Scientist: The target is 50S ribosomal protein L23 from Buchnera aphidicola: MINQDYLFDILLAPKVSEKSSFCLKESNTIIFKVKRDTNKLIIKHAIQNLLKVEVLSINTLLVKGKKKIKNHKVIKKNNWKKAYITLKKGHNLDSISNIDSV

The starting binder is a nanobody, numbered sequentially rather than by an antibody scheme: QVQLQESGGGLVQAGGSLRLSCAASGTISILEQIGWYRQAPGKQREWVAGILESGVTRYADFVKGRFTISRDNAKNTVFLQMNSLKPEDTAVYYCNRGLLYRREGYGPWGKGTQVTVSS

Where does it sit?

Colleague: On a mostly hydrophobic patch around the target's F8, L11, F32, L50 and L51. The binder's L31 in CDR1, L52 and V56 in CDR2, and L100 and Y101 in CDR3 pack there. Its S54 hydrogen-bonds to the target's L50 backbone, and its R58 forms a salt bridge with the target's D5. All structures and binding changes here are computed predictions, not laboratory measurements.

Scientist: Each step changes the parent sequence, meaning the best binder so far. What do S54->D, R58->Q and L99->P do?

Colleague: Predicted binding is much weaker, and no reliable pose emerges. Glutamine cannot keep the salt bridge to the target's D5, and aspartate brings charge beside its L50 backbone. Either might hurt, as might proline constraining CDR3.

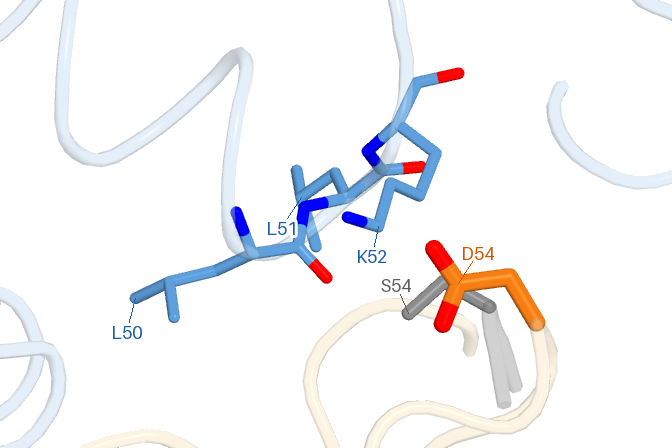
S54->D laid onto the parent's pose near target L50, L51 and K52, with the old side chain gray, the new orange and the target blue. Dashes in these pictures mark polar contacts in a single prediction; the text counts only contacts that most of the models share.

Scientist: What about S54->T, V56->I and R102->E?

Colleague: They give weaker predicted binding. T54 keeps serine's contacts, and position 102 has no steady contact either way. I56 reaches the target's Q4 but leaves F8 and K52, while the binder's L52 also loses F8. Poorer coverage of that ring may be the cost.

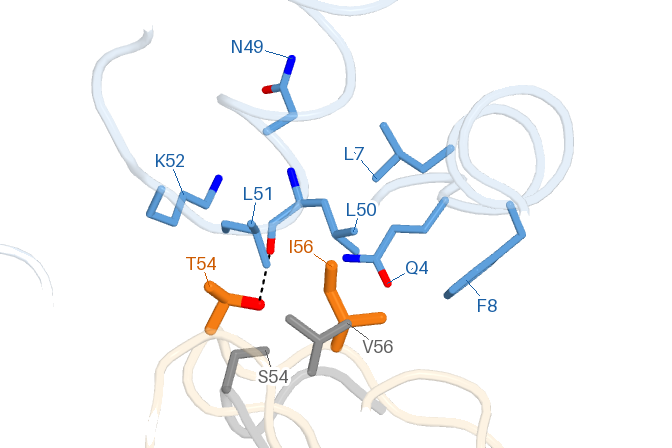
V56->I and S54->T near target Q4, F8, L50 and K52.

Scientist: And I30->Y, L31->F and R58->L?

Colleague: Binding is predicted to be weaker, with the pose uncertain. The binder's L31 packs against the target's F32 and L51 in the parent, so added aromatic bulk could crowd CDR1. Leucine at 58 also gives up the charge that pairs with the target's D5.

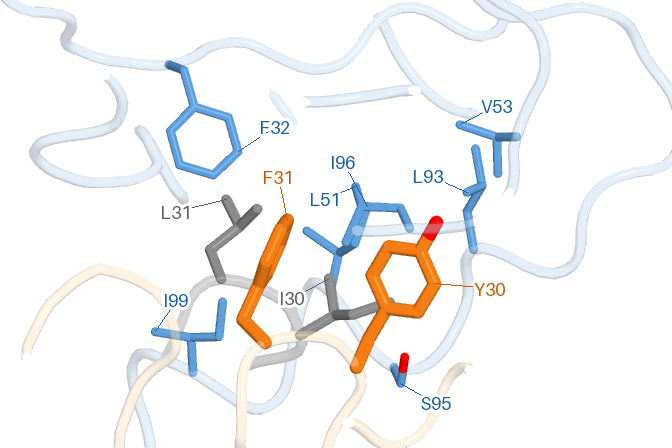
I30->Y and L31->F near target F32, L51 and L93.

Scientist: How do V56->I, R97->H and L100->V fare?

Colleague: Predicted binding comes out weaker. L100 spans the target's F8, L11 and L51, whereas the shorter valine reaches only L51, a plausible cause. I56 keeps the target's F8 this time, trading K52 for Q4, and position 97 stays out of steady contact.

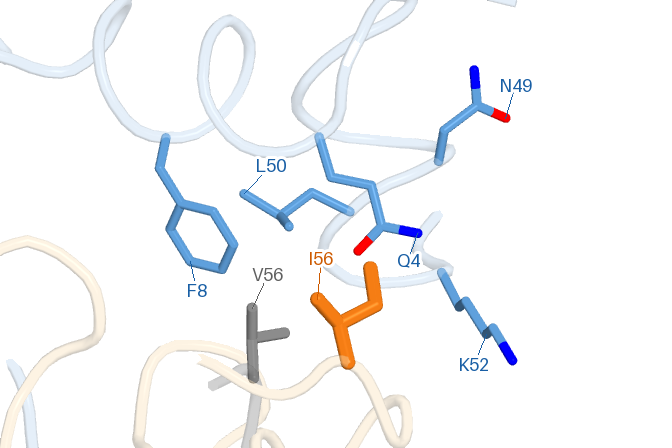
V56->I near target Q4, F8, L50 and K52.

Scientist: Suppose we take L31->D, E32->S and Y101->L.

Colleague: Again the prediction is weaker binding, without a dependable pose. Aspartate replaces a leucine lying against the target's F32 and L51, and burying charge is usually costly. The binder also loses the ring that rests on the target's L11 and L12.

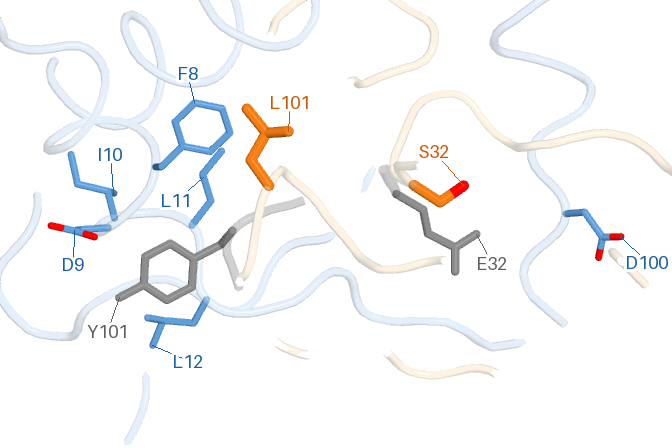
Y101->L and E32->S laid onto the parent's pose near target F8, L11 and L12.

Scientist: What happens with S54->R and V56->D?

Colleague: Predicted binding becomes far weaker, and the binder has no clear placement. Both parent residues fit against the target's L50 and K52, with valine also on F8. A long arginine and a charged aspartate probably suit that close, greasy contact poorly.

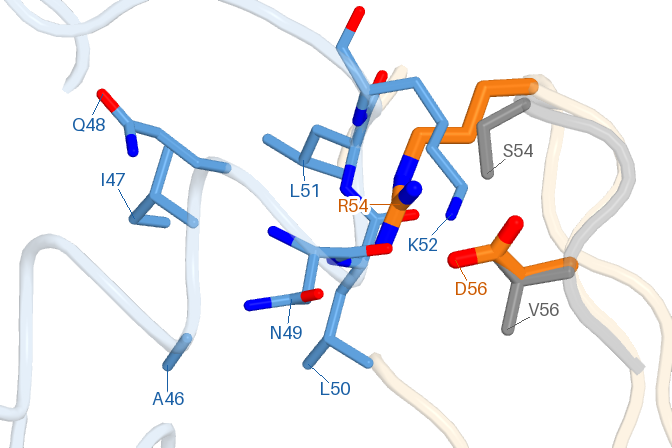
S54->R and V56->D laid onto the parent's pose near target L50, L51 and K52.

Scientist: And L31->Q with L100->Y?

Colleague: The pair has weaker predicted binding and an unreliable pose. Both leucines touch the target's L51 in the parent. An amide and a hydroxyl might lack hydrogen-bond partners in such nonpolar surroundings.

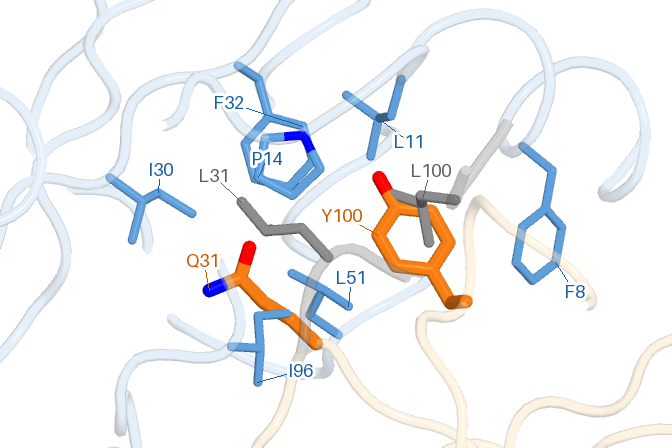
L100->Y and L31->Q near target F8, L11, F32 and L51.

Scientist: What do S29->D and Y101->F bring?

Colleague: Stronger predicted binding, so both enter the parent sequence. S29 has no steady contact, but D29 lies along the target's N92, L93 and S95, hydrogen-bonding to the D94 and S95 backbone and the S95 side chain. A carboxylate suits the exposed backbone NH groups at the start of a helix, which may explain the gain. However, F101 also moves from the target's L11 and L12 to F8, and the binder's R58 gains a salt bridge to the target's D9, so neither change can take sole credit.

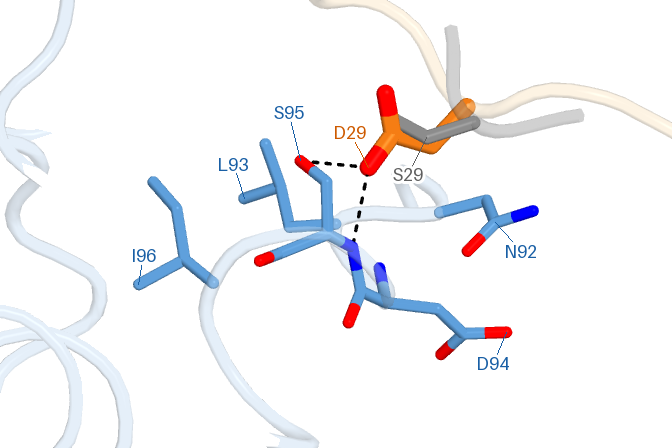
S29->D near target N92, D94 and S95, with the old binder laid onto the new pose.

Scientist: How about L52->M and L99->G?

Colleague: Binding is predicted to be far weaker, with no settled pose. L52 only grazes the target in this parent, while L99 rests on the target's P14. Glycine removes that side chain and could loosen CDR3, though the methionine may matter too.

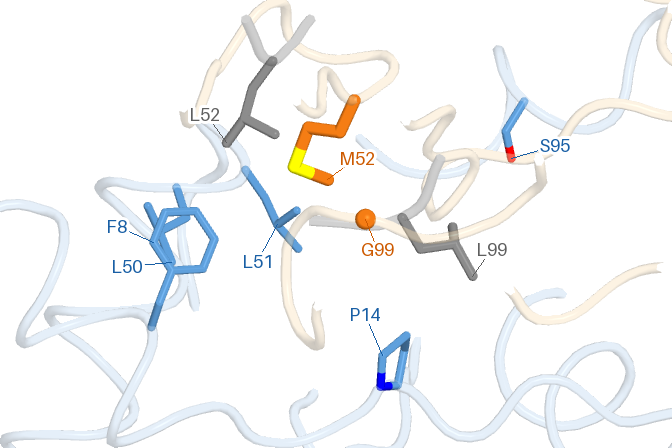
L52->M and L99->G near target F8, P14, L50 and L51.

Scientist: Take Q33->Y, L100->F and Y106->D.

Colleague: Predicted binding is stronger, and all are carried forward. L100 now touches just the target's P14 and F32; phenylalanine keeps those and adds F8, L11, L50 and L51. The broad ring seems to fill this hydrophobic hollow better. The binder's I28 also gains a backbone hydrogen bond to the target's N92. Positions 33 and 106 make no steady contact, but could help indirectly.

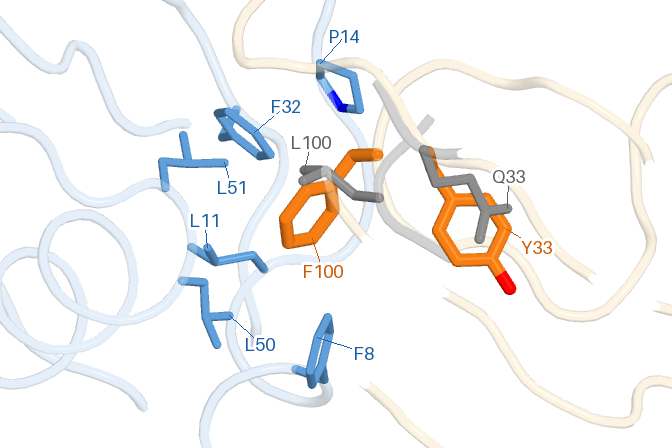
L100->F and Q33->Y, with target F8, L11, P14, F32, L50 and L51.

Scientist: What follows from D29->E, I30->Y and V56->S?

Colleague: Much weaker predicted binding, and a doubtful pose. Glutamate may overshoot D29's hydrogen bonds to the target's S95. Tyrosine may not fit where I30 meets the target's H91 and L93, and serine offers less than valine to its F8 and L50.

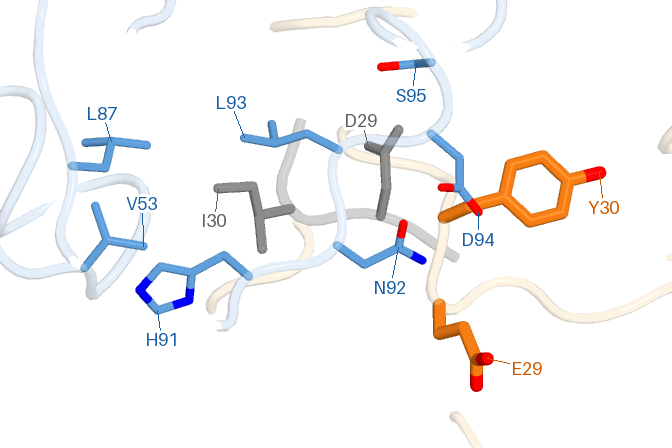
I30->Y and D29->E laid onto the parent's pose near target H91, L93 and S95.

Scientist: And D29->S, V56->A and F100->L?

Colleague: These make predicted binding far weaker. S29 retains a backbone hydrogen bond to the target's S95, but less of aspartate's bonding. A56 loses the target's F8, and L100 holds only its F32. The smaller side chains apparently leave the patch underfilled.

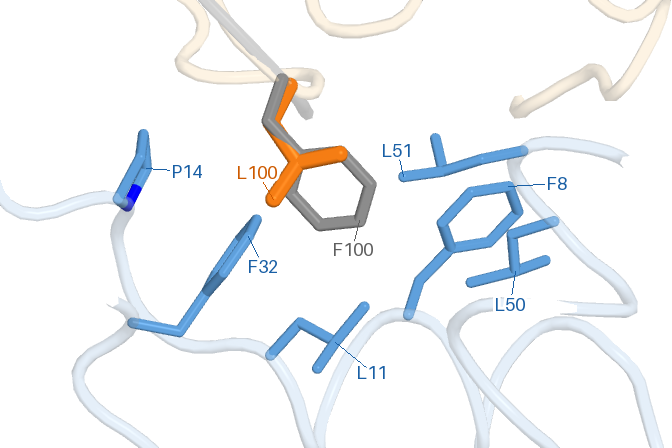
F100->L near target F8, L11, P14, F32, L50 and L51.

Scientist: What about E32->D, T57->A and G98->S?

Colleague: The prediction is stronger binding, and these join the parent sequence. Positions 32 and 98 have no steady contact before or after, and 57 merely brushes the target's Q4 and F8 either way, so their contacts don't explain it. Subtle loop reshaping is possible: the binder's I30 gains the target's V53 and R58 bonds to the target's D5 backbone, though L31 leaves the target's L51.

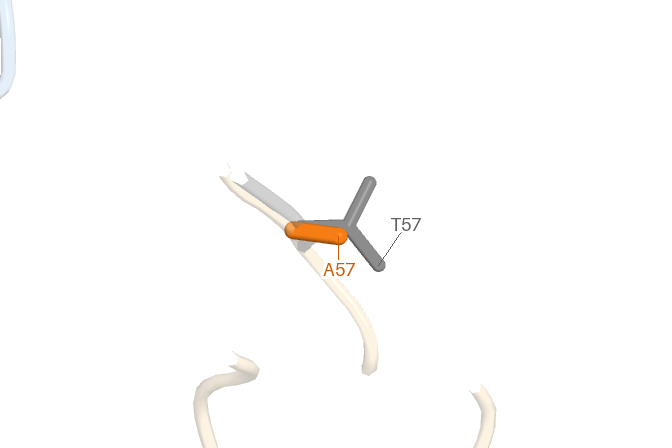
T57->A, with no target residue close enough to be drawn.

Scientist: How do L31->I and S54->I behave?

Colleague: Predicted binding is far weaker, with no trustworthy pose. I54 lacks a hydroxyl to offer the target's L50 backbone. Isoleucine also branches nearer the main chain than leucine, which may spoil L31's fit against the target's F32, L93 and I96.

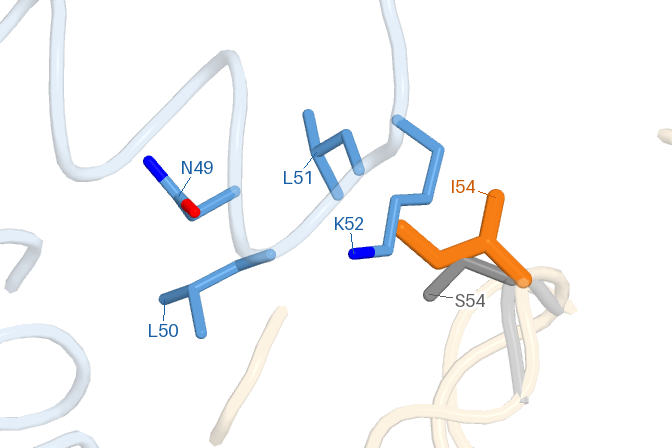
S54->I laid onto the parent's pose near target L50, L51 and K52.

Scientist: And S54->F, L99->F and F101->G?

Colleague: A much weaker interaction is predicted, its geometry uncertain. Rings replace the small S54 beside the target's L50 and the leucine against its S95, while glycine removes the ring resting on its F8. Crowding and lost packing could both contribute.

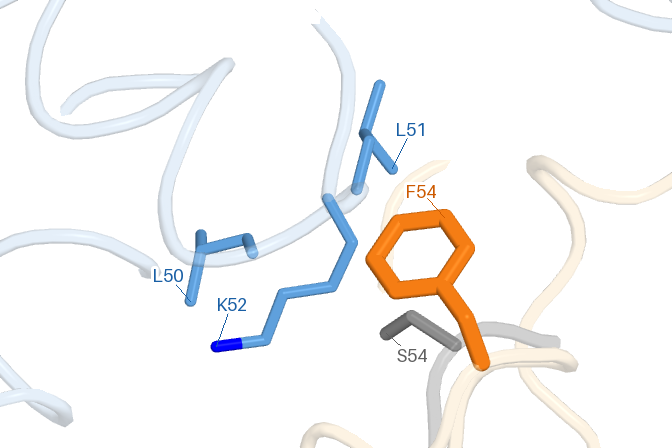
S54->F laid onto the parent's pose near target L50, L51 and K52.

Scientist: What do I30->S and R58->K do?

Colleague: They leave predicted binding far weaker. S30 keeps the backbone hydrogen bond with the target's N92 and adds another, but loses isoleucine's packing on V53, H91 and L93. K58 still pairs with the target's D5, yet misses D9 and the D5 backbone. Arginine's wider charged group seems better able to span both aspartates.

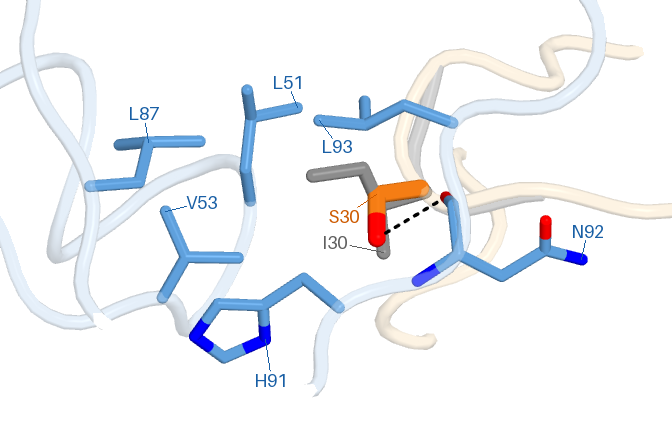
I30->S near target V53, H91, N92 and L93.

Scientist: Consider D29->S, F100->L and E104->Y.

Colleague: Binding is again predicted to be much weaker. S29 still hydrogen-bonds to the target's S95 but loses the bond to its D94 backbone. L100 keeps the target's F32 and L51 while losing F8, L11, P14 and L50. Position 104 makes no steady contact either way. Both steps reverting 29 and 100 fare badly, which suggests the pair matters without separating their effects.

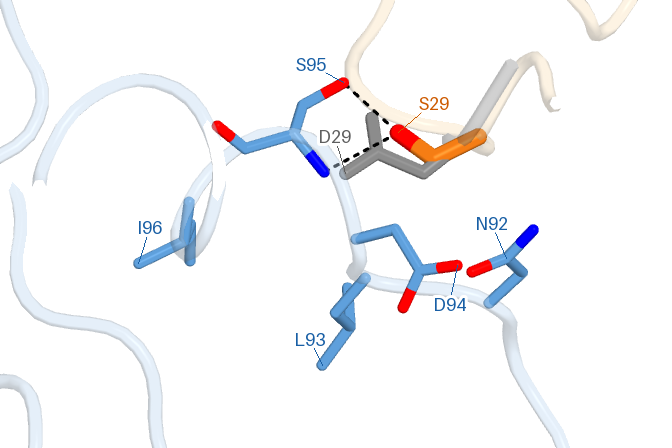
D29->S near target N92, L93, D94 and S95.

Scientist: And L52->N, S54->T and F100->G?

Colleague: Far weaker predicted binding results, without a credible pose. Glycine empties the hollow F100 fills, and asparagine puts a polar group where L52 meets the target's F8 and L50. Threonine preserved S54's contacts earlier, so the other changes are likelier causes.

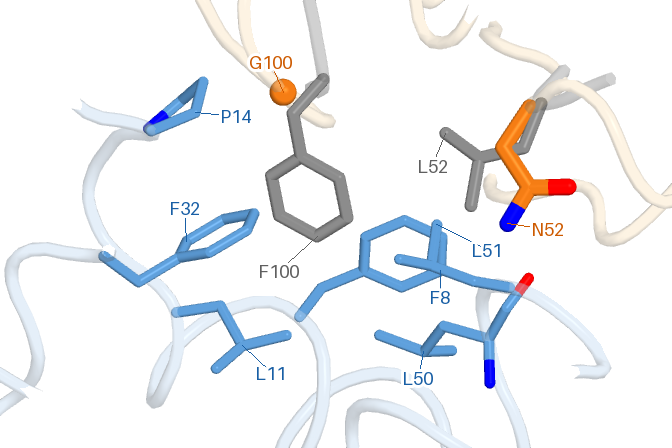
F100->G and L52->N laid onto the parent's pose near target F8, F32, L50 and L51.

Scientist: Which design is best overall?

Colleague: The parent sequence carrying S29->D, Y101->F, Q33->Y, L100->F, Y106->D, E32->D, T57->A and G98->S. Its predicted binding is far stronger than the starting binder's, and its modelled interface is confident.

Its sequence is: QVQLQESGGGLVQAGGSLRLSCAASGTIDILDYIGWYRQAPGKQREWVAGILESGVARYADFVKGRFTISRDNAKNTVFLQMNSLKPEDTAVYYCNRSLFFRREGDGPWGKGTQVTVSS

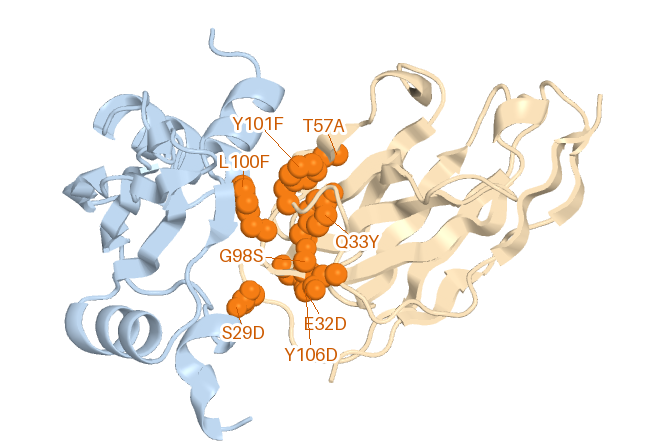
The whole final complex, target pale blue and binder pale orange, with side chains that differ from the start as orange spheres.

Scientist: So what does this target want from a binder?

Colleague: The predictions favor a well-filled hydrophobic center with polar anchors around it. In CDR3, phenylalanine at 100 covers the target's F8, L11, P14, F32, L50 and L51, while F101 adds packing on F8 and L99 rests on S95. In CDR1, they favor a short acidic side chain at 29, bonding to the target's D94 and S95, then aliphatic I30 and L31 around the target's L93. In CDR2, they favor L52 and V56 against the target's F8 and L50, a small serine at 54 for its L50 backbone, and arginine at 58 for its D5 and D9.

Since the changes come in groups, the warnings for individual positions are inferences. The predictions argue against shrinking 100, putting polar groups at 31, 52 or 56, adding bulk or charge at 54, placing tyrosine or serine at 30, and replacing the arginine at 58.